A nanobody against a Chloroflexota glutaredoxin domain

A tryptophan on a β-strand is the most distinctive residue of this site, which also takes in a neighbouring alanine-rich helix. The target is a glutaredoxin domain-containing protein from unclassified Chloroflexota, and the binder is a nanobody, numbered sequentially along its chain. Every structure and every verdict on binding here comes from computation rather than experiment.

Target sequence: MTLVLYHRIADAECAAVRRIIVERGLKPRIDFQNVLTDAAEAFAAHGGERVPALWDGESLHQGRAAVLDALDGIR

Starting nanobody: QVQLVESGGGLVQAGGSLRLSCAASGFTVSTYNMHWYRQAPGKEREWVAAILSTGGRTHYADSVKGRFTISRDNAKNTVYLQMNSLKPEDTAVYYCNVMVPISSGVIRGYWGQGTQVTVSA

Predicted structure:
Amino acid sequence: MTLVLYHRIADAECAAVRRIIVERGLKPRIDFQNVLTDAAEAFAAHGGERVPALWDGESLHQGRAAVLDALDGIR
Amino acid sequence: QVQLVESGGGLVQAGGSLRLSCAASGFTVSTYNMHWYRQAPGKEREWVAAILSTGGRTHYADSVKGRFTISRDNAKNTVYLQMNSLKPEDTAVYYCNVMVPISSGVIRGYWGQGTQVTVSA
Repeated sequence: MTLVLYHRIADAECAAVRRIIVERGLKPRIDFQNVLTDAAEAFAAHGGERVPALWDGESLHQGRAAVLDALDGIR
Repeated sequence: QVQLVESGGGLVQAGGSLRLSCAASGFTVSTYNMHWYRQAPGKEREWVAAILSTGGRTHYADSVKGRFTISRDNAKNTVYLQMNSLKPEDTAVYYCNVMVPISSGVIRGYWGQGTQVTVSA
């Protein structure tokens, strides 16, 4: 299972989500992709409109609340 | 029920061309963003190309830009991937995908079973 977090480094909500990922020990399971780089086209192609967004292999979860809800299902 | 069926794969020599088809049922292909992905042996599935519902805008992975073209035929409810200048590195199972909004902020992907493309040196 490949989890991808689409994020911007200087975004406060992305930073909050990244901290929670680290706090929960999930960092090794998540590929972090910066939407200002090569990930921009892939993010748009997935219907991505806002960060943070989590791709869980089946669905894209957009926004802090949706991402945190999806992360709760991973434990 | 959403269904996607890929076809058009096969064996082709390097430098050759193939056109893949993705026949859709259970939805109209212009309604949602549609994609091609591929998965080579021993590798993770990778995104290849997208055609967006809005305006039919297209996007491509860097590895295929200039060689591959995604398109759709709304009358046939079918999405295509025209693959030109094929390389052995393009060898993979190619999957069609549709991304469907299912709730606030959540977009679910549906996949076909794939079609094998093999490019010989």

In the starting model, the binder's H35, Y37, W47 and A50 meet the target helix around A45 and H46. The binder's CDR3 loop runs along the target's residues 58 to 62, pairing backbone to backbone, while its M99 rests on the target's H46 and W55. This design serves as the current lead until a step betters it.

The first step, G109Y in CDR3, is likely a setback. The glycine makes a backbone hydrogen bond with the target's E58, whereas the tyrosine variant cannot be placed with confidence. A large ring may not fit where the two chains run so close, and the glycine stays.

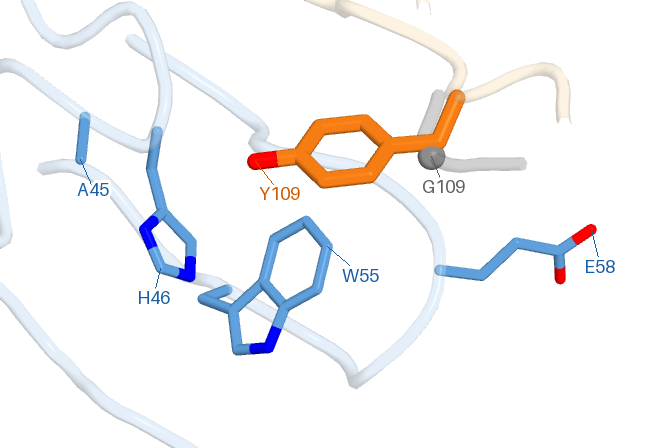
G109Y beside the target's A45, H46, W55 and E58, with the old side chain gray, the new one orange and target residues blue. Dashes in these pictures mark polar contacts in a single prediction; the discussion ignores those that don't recur across predictions.

Carrying G105N/R108K, both in CDR3, the binder is predicted to bind better than the current lead. N105 keeps the glycine's backbone hydrogen bond with the target's Q62, and its side chain adds a hydrogen bond to R50 and packing on A66. Lysine at 108, like arginine before it, only grazes the target's E58 and S59. Elsewhere, the binder's N33 and E44 gain hydrogen bonds to the target's A45 backbone and T2 respectively, while its W47 leaves E41. The asparagine is the plausible contributor, though the pair is not separated. Both substitutions are carried forward.

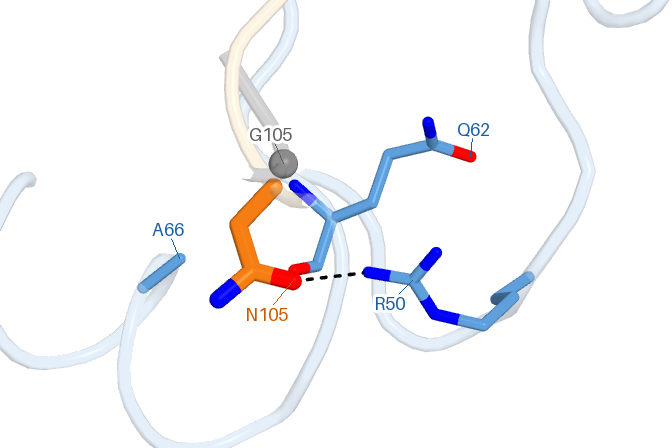
G105N with the target's R50, Q62 and A66.

Computationally, the binder with M99L/V106A compares very unfavorably with the current lead. In the lead, these CDR3 residues pack on the target's W55 and H61 respectively; the variant has no reliable pose. Leucine is shorter and less pliable than methionine, and alanine covers less than valine, so either could cost nonpolar contact.

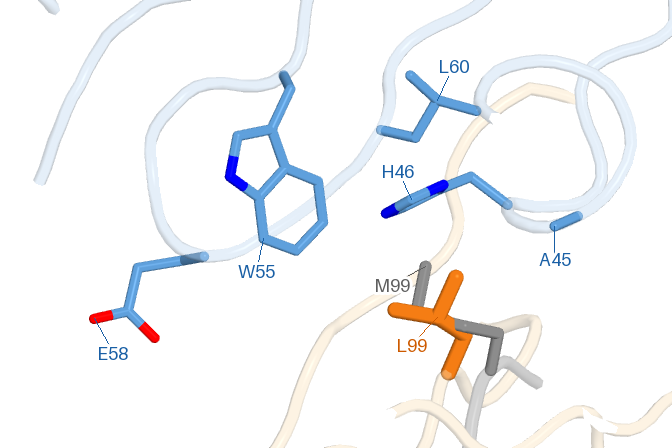
M99L among the target's A45, H46, W55, E58 and L60.

If the binder undergoes V106G alone, its complex is expected to form far less readily. The valine lies against the target's H61, and without it the binding geometry becomes uncertain. Valine's branched side chain also favors an extended backbone, so glycine probably both removes packing and loosens the paired strand.

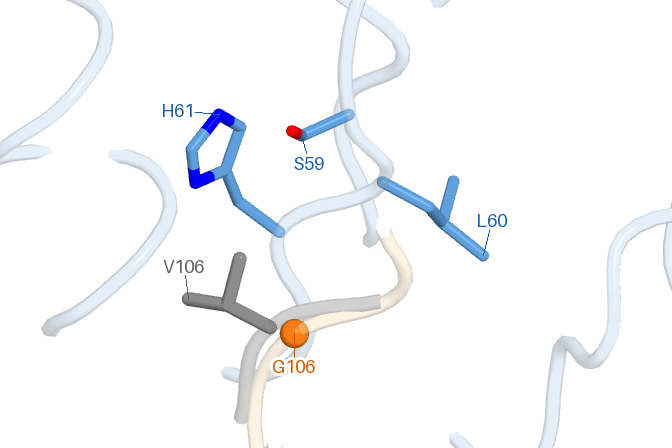
V106G beside the target's S59, L60 and H61.

Following N105G/G109D, the binder is predicted to bind much more weakly, and no dependable pose emerges. Glycine at 105 gives up the side chain that reaches the target's R50 and A66, while aspartate at 109 would bring a negative charge near the target's E58. Since the starting design docks with G105, the aspartate is the stronger suspect.

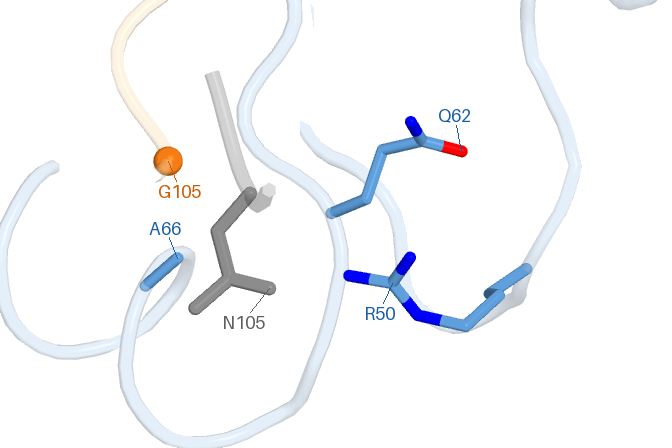
N105G laid onto the earlier design's pose, with the target's R50, Q62 and A66.

N33W, in CDR1, is likely a loss for binding. The asparagine hydrogen-bonds to the backbone of the target's A45; the tryptophan instead packs on the target's G47, and the binder's A50 gains contact with A45. The added packing apparently does not repay the loss of a polar partner for the backbone at the helix end.

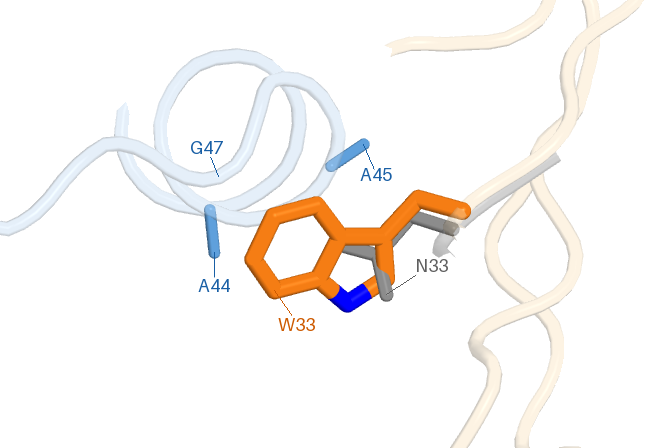
N33W with the target's A44, A45 and G47.

With L52A/G109D, the binder is modelled as binding far worse than the current lead. L52, in CDR2, only brushes the target's A45, whereas G109 pairs with the E58 backbone. The variant has no settled placement. A second poor result with aspartate at 109 fits crowding or charge repulsion, although that substitution is not tested alone.

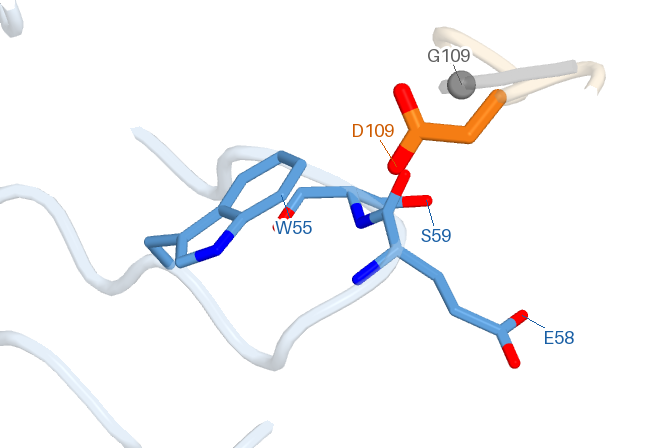
G109D laid onto the earlier design's pose, with the target's W55, E58 and S59.

In the calculations, L52S/V106G falls far short of the current lead, again without a trustworthy pose. The serine replaces a leucine at the margin of the interface, and the glycine removes the side chain that covers the target's H61. V106G is very damaging by itself, so little can be learned here about the serine.

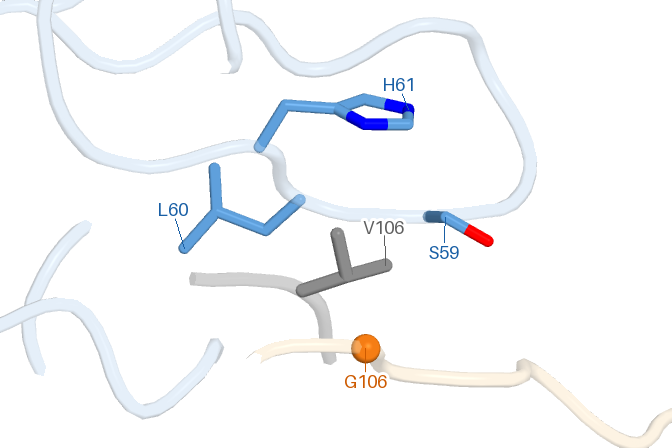
V106G laid onto the earlier design's pose, with the target's S59, L60 and H61.

If the binder takes on I107H/K108H in CDR3, the complex is predicted to form less readily. I107 packs on the target's G47 and L60 and pairs with the L60 backbone, while K108 has little contact to lose. The variant's position is uncertain, but a polar ring may be a poor replacement for isoleucine against this nonpolar patch.

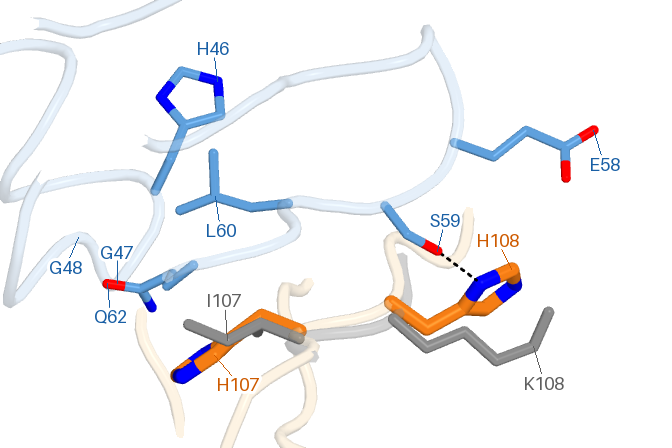
I107H/K108H among the target's H46, G47, G48, E58, S59, L60 and Q62.

Following L52T/G109A, the binder is expected to bind more strongly. T52 makes no lasting contact where leucine skimmed the target's A45. A109 preserves the backbone bond with the target's E58 and adds packing on W55, which the binder's M99 relinquishes in this model. The binder's H59 also gains contact with the target's A45, and its Y60 backbone bonds to E41. A methyl group may suit a space too tight for tyrosine, though the credit belongs to the pair. Both substitutions join the current lead.

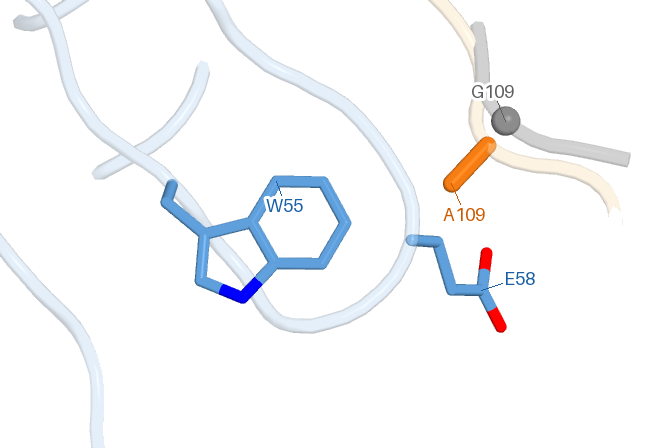
G109A with the target's W55 and E58.

H35I, in CDR1, is likely a large improvement. The histidine hydrogen-bonds to the backbone of the target's A45 and packs on A45 and H46; isoleucine keeps only the packing. Around it, the binder's N33 gains a hydrogen bond to the target's A44 backbone, its W47 settles on A45, and its H59 on A44. The binder's Y37 loses packing on H46, and its K65 loses a salt bridge with E41. An aliphatic side chain is cheaper to bury than histidine and seems to seat the helix better, outweighing the lost polar bonds. The substitution is kept.

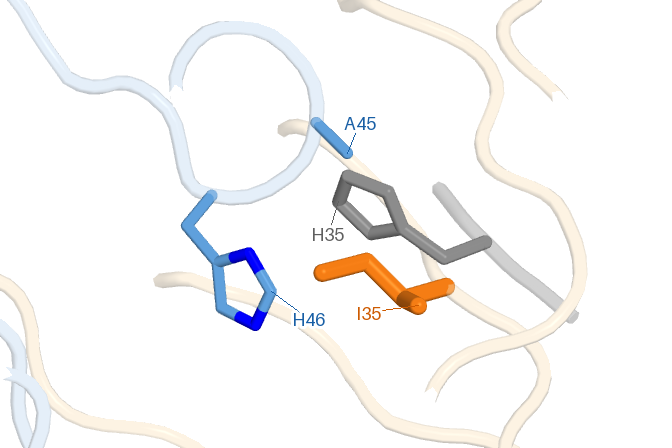
H35I against the target's A45 and H46.

Carrying N105D/I107M, the binder is predicted to bind far worse than the current lead. N105's contacts with the target's R50, Q62 and A66 disappear, as do I107's with G47 and L60 and the bond from the binder's S104 backbone to R50. The new residues merely graze the target's R8 and V35, respectively. This suggests that the loop has left its site altogether.

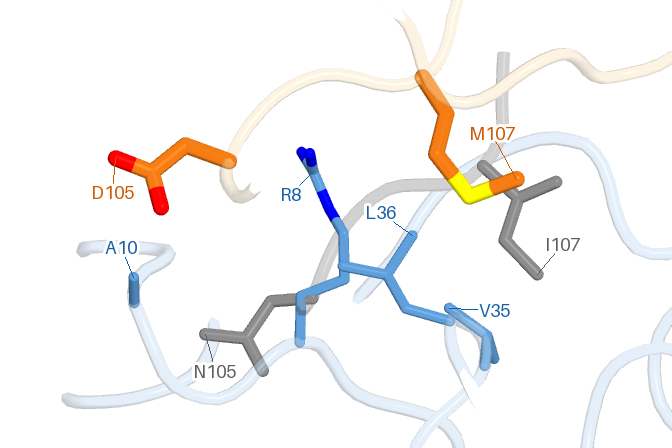
I107M and N105D, with the old binder laid onto the new pose, near the target's R8, A10, V35 and L36.

By computation, I35F compares very poorly with the current lead. Phenylalanine still packs on the target's A45 and H46, but the binder's N33 loses its bond to the A44 backbone and its W47 comes away from E41 and A45. The larger ring probably holds the helix off its neighbouring contacts. Shape appears to matter here as well as hydrophobicity.

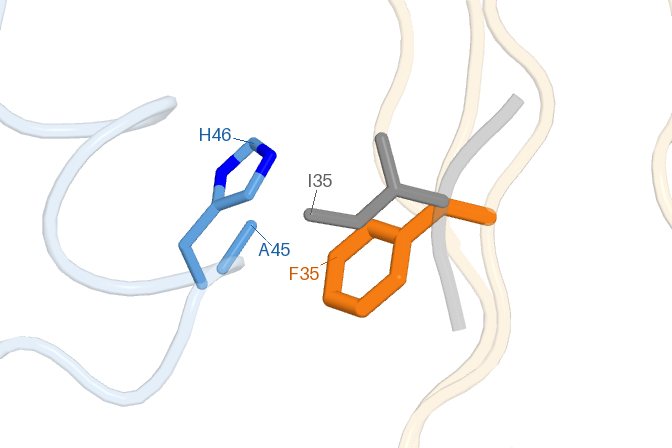
I35F against the target's A45 and H46.

If the binder undergoes N105D alone, the complex is expected to form much less readily. The asparagine engages the target's R50, Q62 and A66, but the aspartate variant finds no convincing pose. An acid might seem a natural partner for R50, and the contacts do not explain the result. One possibility is that the charge is costly to strip of water beside A66.

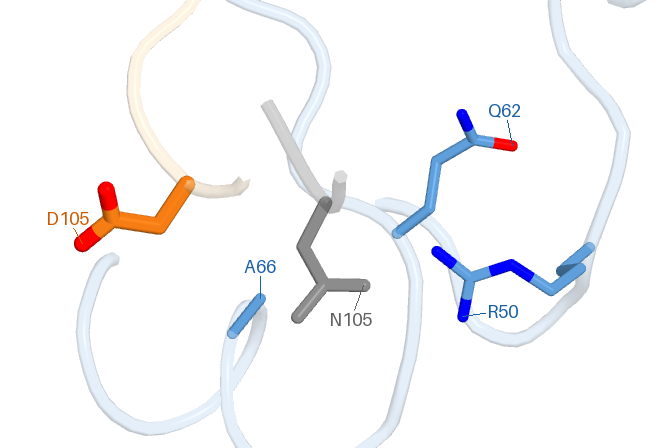
N105D laid onto the earlier design's pose, with the target's R50, Q62 and A66.

Following M99E/K108R, predicted binding is far weaker and the pose is unresolved. In the current lead, M99 packs on the target's H46 and W55, while K108 hardly reaches E58 and S59. Arginine at 108 is compatible with docking in the starting design, so the likelier cause is a carboxylate pressed against the two rings.

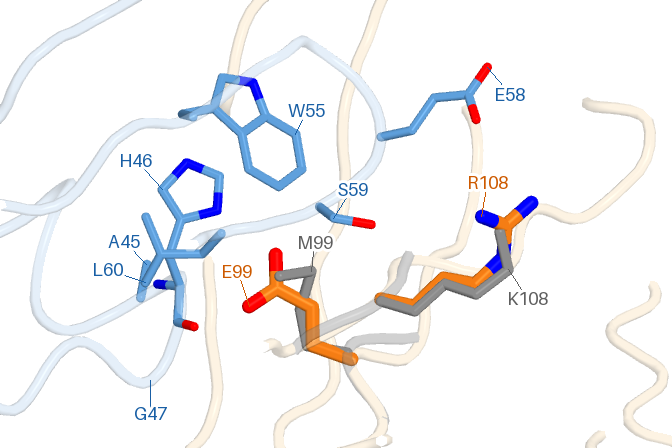
M99E/K108R among the target's A45, H46, G47, W55, E58, S59 and L60.

I107R/A109S is likely a setback. R107 retains packing on the target's G47 and backbone pairing with L60, and adds a hydrogen bond to the G47 backbone and a salt bridge with E49, but it no longer packs on L60. S109 keeps its backbone pairing and trades packing on the target's W55 for packing and another hydrogen bond at E58. The binder's W111 likewise leaves W55 and bonds to E58. The new polar bonds, which must compete with water, seem not to make up for uncovering L60 and W55.

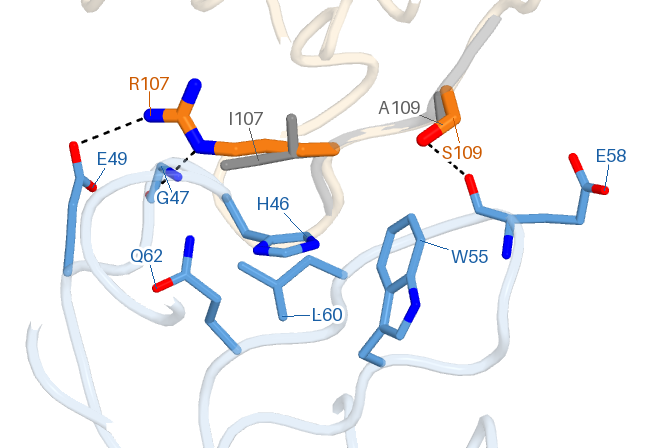
I107R/A109S among the target's H46, G47, E49, W55, E58, L60 and Q62.

The best design overall carries H35I/L52T/G105N/R108K/G109A. Its interface is modelled with confidence, and it is predicted to bind far better than the starting nanobody.

Final nanobody: QVQLVESGGGLVQAGGSLRLSCAASGFTVSTYNMIWYRQAPGKEREWVAAITSTGGRTHYADSVKGRFTISRDNAKNTVYLQMNSLKPEDTAVYYCNVMVPISSNVIKAYWGQGTQVTVSA

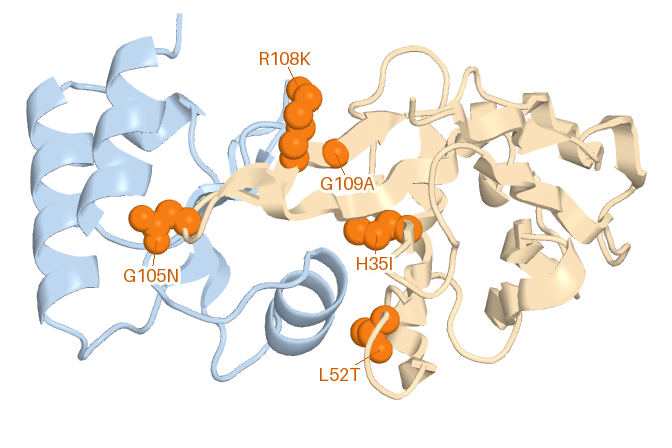
The whole final complex, with the target pale blue, the binder pale orange and the side chains that differ from the start as orange spheres.

Against the target's A44 to H46, the predictions favor an aliphatic isoleucine at binder position 35 over histidine or phenylalanine, flanked by N33 bonding to the helix backbone, Y37 bonding to H46, and W47 providing packing. Along the target's residues 58 to 62, they favor a backbone-paired CDR3 with a neutral amide at 105, valine at 106 against H61, and isoleucine at 107 against L60. The target's W55 is best covered by the binder's M99, a small A109 and W111, while binder positions 52 and 108 make little direct contact. The models disfavor bulky rings at 33, 35 and 109, glycine at 106 and aspartate at 105. Less certainly, since these changes come in pairs, they also disfavor acids at 99 and 109 and trading nonpolar packing on W55 and L60 for polar bonds.